Designing a minibinder against Nhp2

The target is Nhp2 from Enterocytozoonidae.

Target sequence: MIKIAENIANETTSKRILKEVLKKGEGLISGIKPVVKNIISYGDIKEEKFYKNEKDEELSKPIVVFDGNTEPMDLITHIPILCQRNEIKYFFVNDKKWIANKTCVFLKNIEVEKYNKIIKDL

Starting binder sequence: SEKRQQAIIDSIYDKMDIAKELMPKVKERGSEKLRDIANVLLESAQVLIAKLEAERNSMSDKLKKSLDKYKKKVDEYLKELNN

All structures and outcomes here come from a structural model, so the effects are plausible predictions that no experiment has checked.

Q: Binder D14, in helix 1, rests against target K33. What does D14H do?

A: It is predicted to destabilize the complex greatly, and the starting design remains the parent. The model finds no reliable placement for this candidate, so its contacts are unknown. Losing a negative charge beside a lysine is a possible cause.

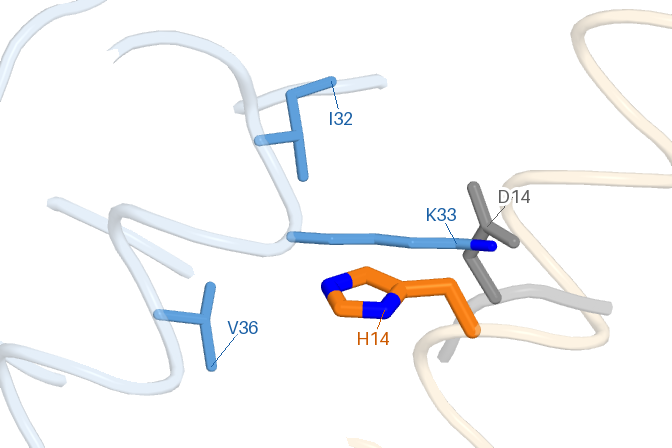
D14H near target I32, K33 and V36, with the old side chain gray, the new one orange and target residues blue. Only one of the repeated predictions is pictured each time, with dashes for its possible hydrogen bonds; the description keeps to bonds found in a majority of the models.

Q: Binder I37, in helix 2, lies against target I40 and L82. How does I37N fare?

A: This candidate ranks far better and becomes the parent. N37 keeps that packing and hydrogen-bonds to target N86, so an amide probably suits this border between nonpolar and polar surface. Nearby, binder S31 gains a bond to target E47, while binder K33 gives up its bond to N86. Binder I8 and K15 lose contacts with target P72 and D74, respectively.

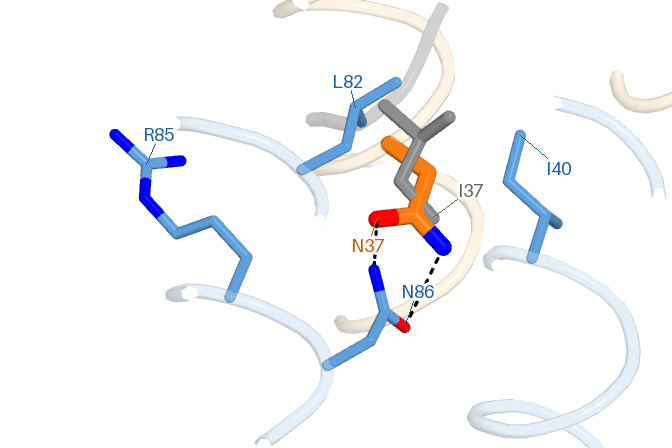
I37N with target I40, L82, R85 and N86.

Q: In helix 1 of the new parent, K15 packs against target H78. What follows from K15R?

A: The replacement is predicted to stabilize the complex, and the parent now carries I37N/K15R. R15 still lies against H78 and forms hydrogen bonds to it and to the backbone of target D74. Arginine's broad, donor-rich tip likely makes this possible.

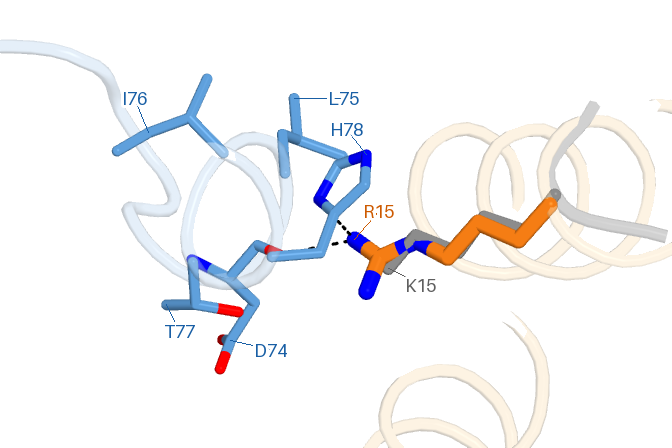
K15R beside target D74 through H78.

Q: Binder L34, in helix 2, leans on target D44. What is the effect of L34A?

A: The ranking is about the same, so the parent stays. Alanine makes no lasting target contact, and binder K25 replaces R29 as the salt-bridge partner of D44. A leucine against an acid may have offered little.

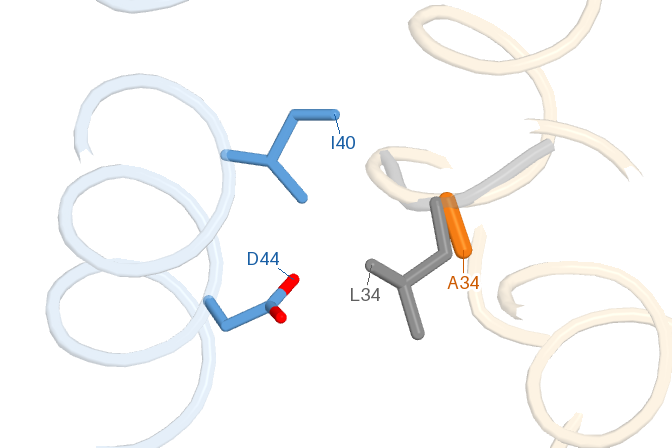
L34A near target I40 and D44.

Q: Binder R15 packs on target H78 and bonds to it and to the target D74 backbone. How does R15Y compare?

A: It ranks far worse and is dropped. Tyrosine instead touches target I32 and bonds to the L75 backbone, and binder D14 loses the salt bridge it makes to target K33 in the parent. The rigid, neutral ring seems unable to stand in for arginine.

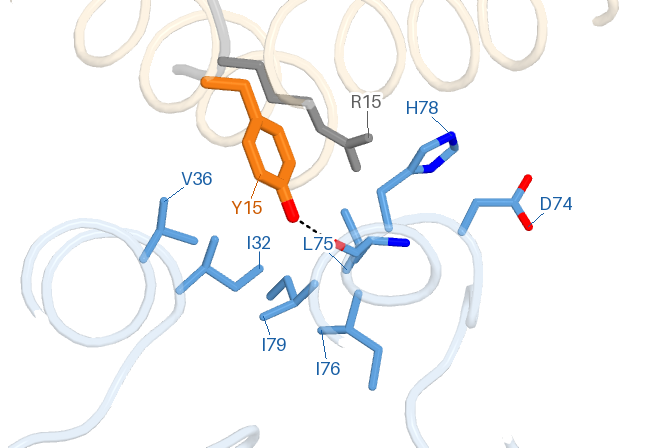
R15Y with target I32, D74, L75 and H78.

Q: Binder K33, in helix 2, touches target E47 and bonds to the target R85 backbone. What comes of K33H?

A: Little changes in the ranking, and lysine is kept. Histidine trades those contacts for a hydrogen bond to target N86, suggesting that this site accepts different polar partners.

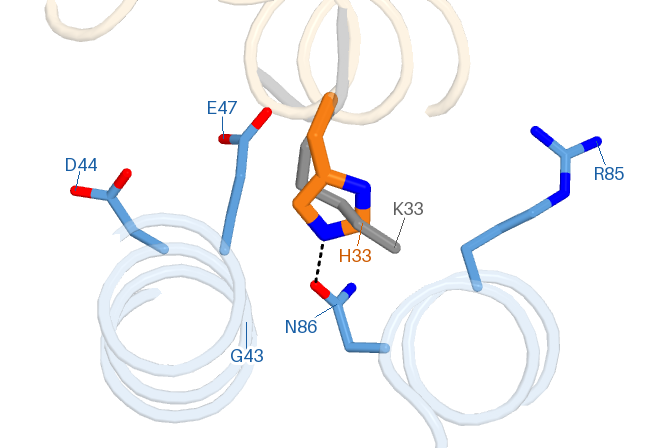
K33H near target E47, R85 and N86.

Q: Binder D17, in helix 1, forms a salt bridge with target K33. What happens with D17A?

A: Predicted stability is essentially unchanged, and the parent stands. The bridge disappears, as does binder I18's contact with that lysine. Binder D14 may be a sufficient acidic partner.

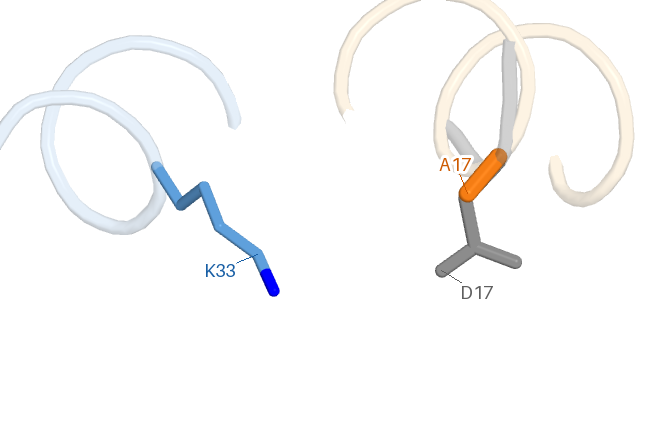
D17A beside target K33.

Q: Binder L48, in helix 2, sits against target D74. Where does L48V rank?

A: It ranks about level with the parent and is not adopted. Valine only grazes target D74 and T77. Binder R15 loses its bond to target H78, while binder S44 comes to rest on that histidine. Leucine's packing here appears to matter little.

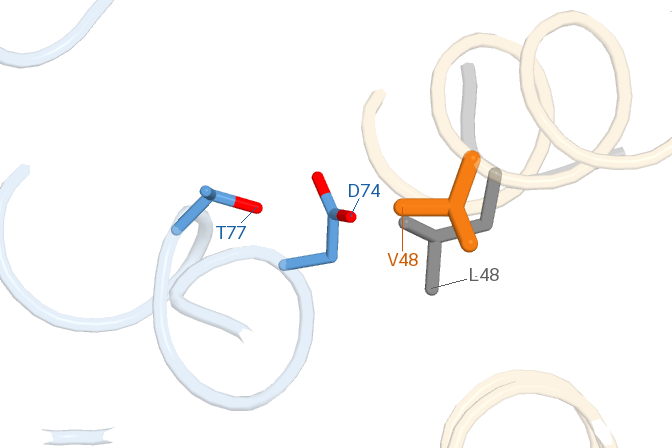
L48V near target D74 and T77.

Q: Binder R4, early in helix 1, contacts target P72. What does R4F do?

A: The predicted effect is neutral, so R4 stays. Phenylalanine touches both P72 and target E71. Aromatic rings often pair well with proline, but this edge of the interface may be too exposed to reward one.

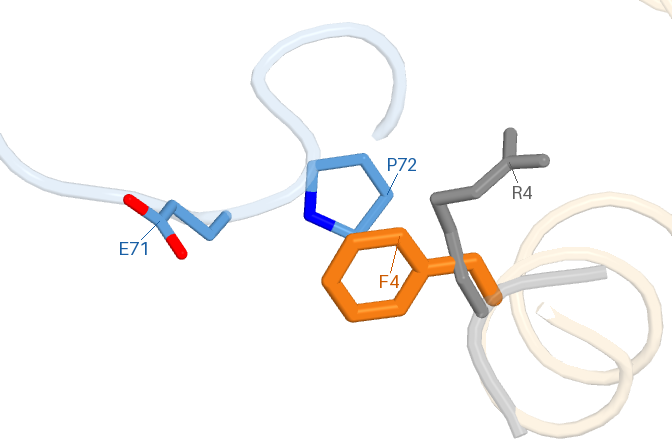
R4F with target E71 and P72.

Q: Binder I18, in helix 1, packs against target K33, V36 and K37. How does I18M fare?

A: The candidate roughly ties with the parent, which is retained. Methionine keeps only V36, and binder D17 loses its salt bridge. Nonpolar contact with V36 may be enough here.

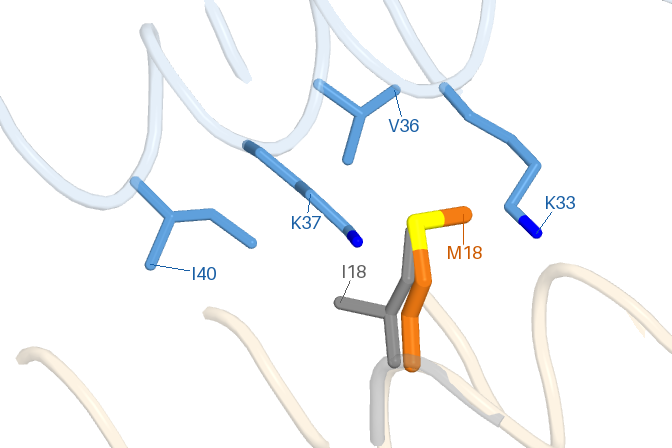
I18M among target K33, V36, K37 and I40.

Q: Binder K33 meets target E47 and the target R85 backbone. What follows from K33R?

A: No clear change in stability is predicted, and the parent holds. Arginine preserves those contacts and also touches target G43. The long, positive side chains seem interchangeable here.

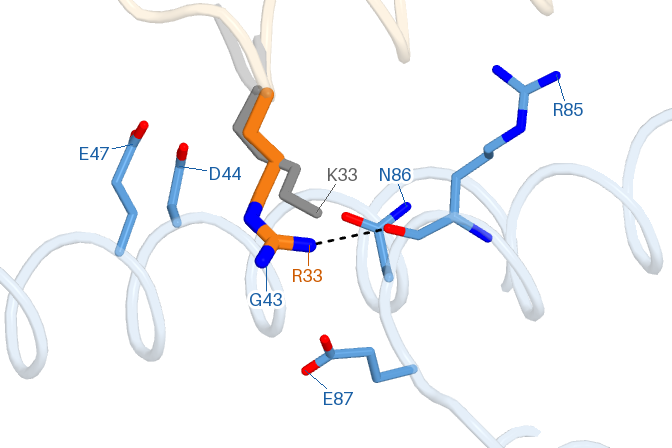
K33R near target G43, E47 and R85.

Q: Binder E21, in helix 1, only brushes target K37 in the parent. What is the result of E21D?

A: It ranks much like the parent and is set aside. The shorter acid has no steady partner on the target, but there was probably little to lose.

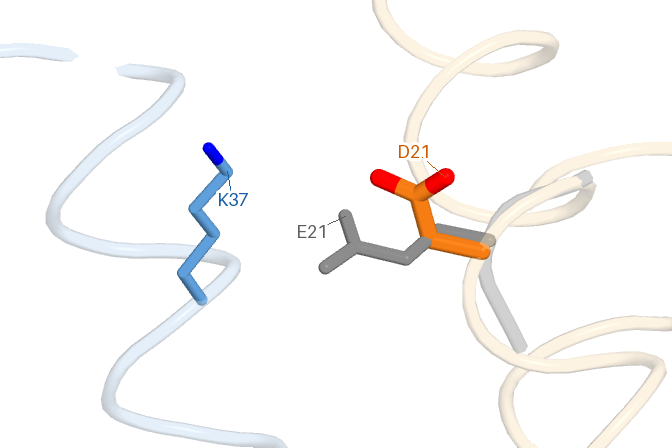
E21D near target K37.

Q: Binder E32, at the start of helix 2, makes glancing contact with target E47. How does E32N compare?

A: The ranking hardly moves, so E32 remains. Asparagine is just as loosely in touch with E47. Removing a like charge might ease repulsion, but these residues are probably too far apart for it to count.

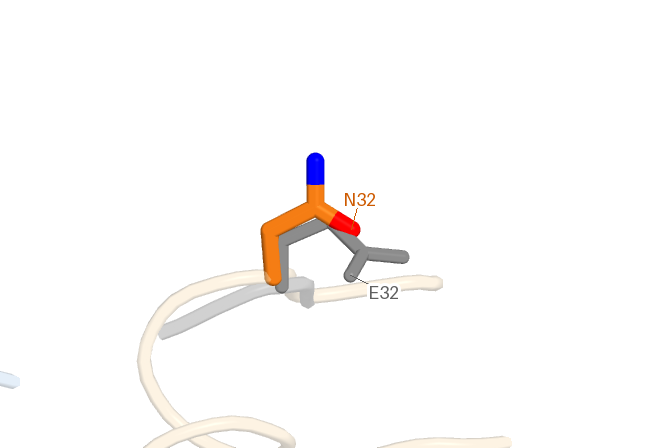
E32N, with no target residue close enough to be drawn.

Q: Binder R15 engages target H78 and the target D74 backbone. What happens with R15E?

A: This replacement is predicted to destabilize the complex, and arginine is kept. Glutamate still packs on and bonds to H78, but the D74 backbone bond is gone, along with binder V40's contact with target R85. A carboxylate cannot donate a hydrogen bond to a backbone carbonyl, and its charge may clash with D74.

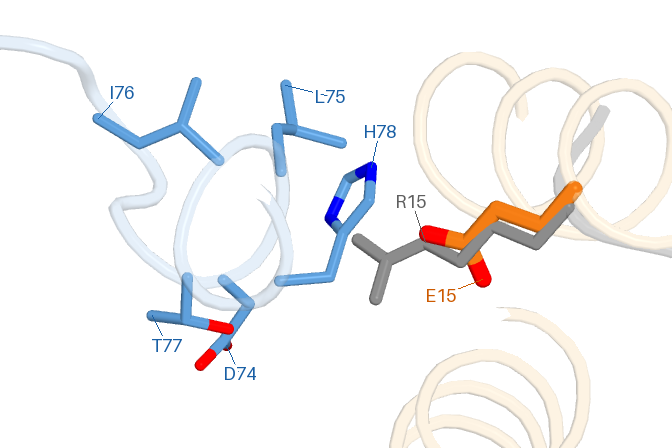
R15E beside target D74 through H78.

Q: Binder S11, in helix 1, lightly touches target L75. Where does S11I rank?

A: Far worse than the parent, which stays in place. Isoleucine does pack on L75, but binder A7 loses that same partner and binder D14 no longer packs on target K33. The bulky, branched side chain may push helix 1 out of position.

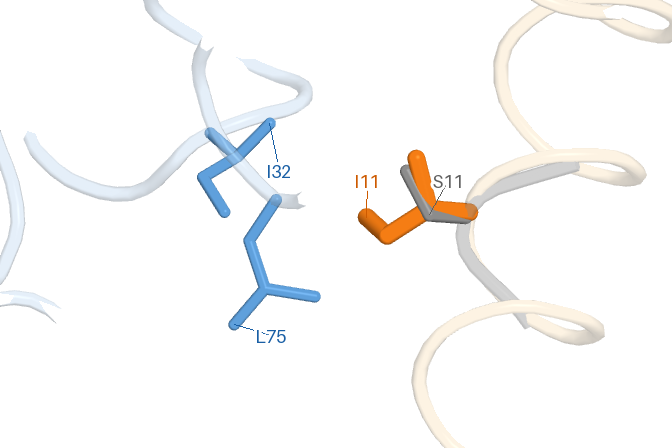
S11I near target I32 and L75.

Q: Binder L48 rests on target D74. What comes of L48A?

A: Predicted stability stays about the same, and the parent is unchanged. Alanine has no persistent target contact, while binder I8 reaches D74 and binder R15 loses its bond to target H78. As with valine, neighboring contacts seem to adjust at little cost.

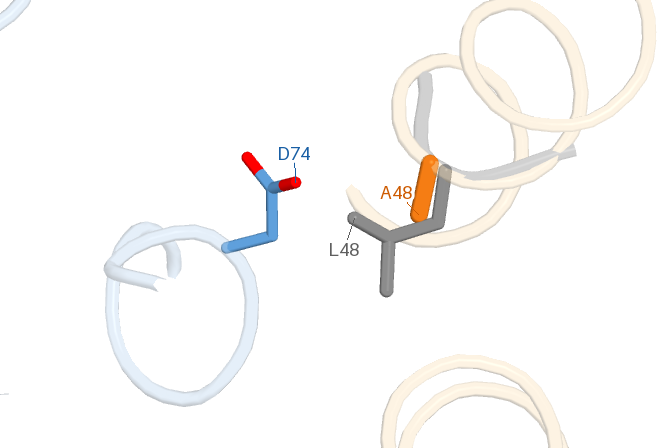
L48A near target D74.

Q: At the same position against target D74, what does L48R do?

A: It ranks on a par with the parent and is not carried forward. Arginine packs on D74 and forms a salt bridge with it, while binder R15 shifts a hydrogen bond from target H78 to T77. Binder K51 already pairs with D74, which may explain why another positive charge adds little.

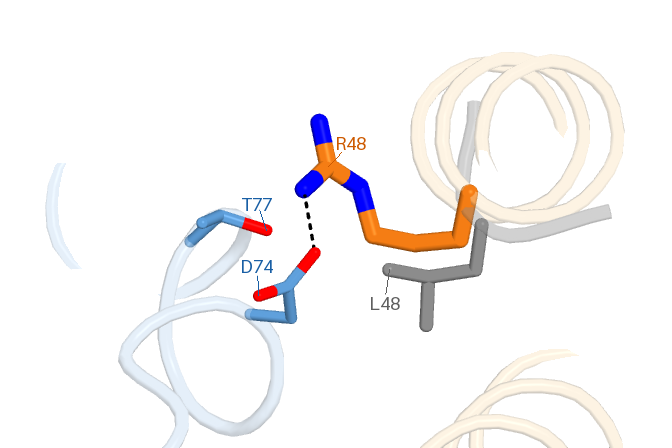
L48R with target D74 and T77.

Q: Binder D17 pairs with target K33 through a salt bridge. How does D17N fare?

A: The ranking is again about even, and the parent is kept. Asparagine makes no stable target contact, and binder I18 loses touch with the lysine. Together with D17A, this suggests the charge is dispensable.

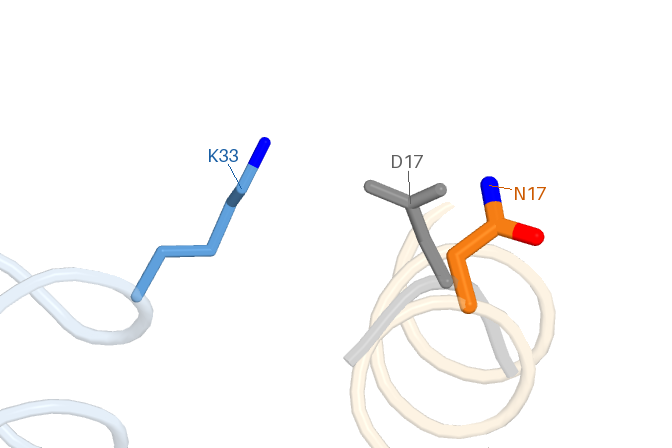
D17N beside target K33.

The best design overall carries I37N/K15R. It ranks far better than the start, and the model is confident in its interface.

Final binder sequence: SEKRQQAIIDSIYDRMDIAKELMPKVKERGSEKLRDNANVLLESAQVLIAKLEAERNSMSDKLKKSLDKYKKKVDEYLKELNN

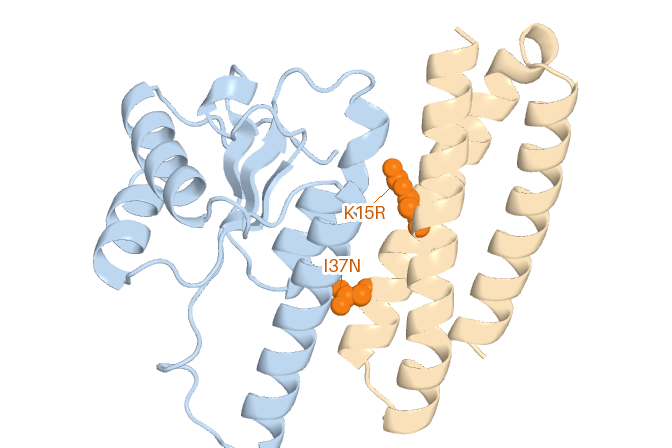
The final complex, with the target pale blue, the binder pale orange and the side chains that differ from the start as orange spheres.

Against this target, the predictions favor asparagine over isoleucine at binder position 37, where it can pack on target I40 and L82 while bonding to N86. At binder position 15 they favor arginine, which lies on target H78 and reaches the D74 backbone. Lysine ranks lower there, and glutamate and especially tyrosine are best avoided. The predictions also favor keeping binder D14 beside target K33 and the small S11 beside target L75, although each was tested with only one replacement, histidine and isoleucine respectively.

Binder I18, L22 and V40 supply nonpolar packing against target V36, I40, I81 and L82, and binder R29, D36 and K51 form salt bridges with target D44, R85 and D74. Of these binder residues only I18 was varied, and it accepts methionine. Binder positions 4, 17, 21, 32, 33, 34 and 48 also tolerate the replacements tried, so the predictions give little reason to add bulk or charge pairs there.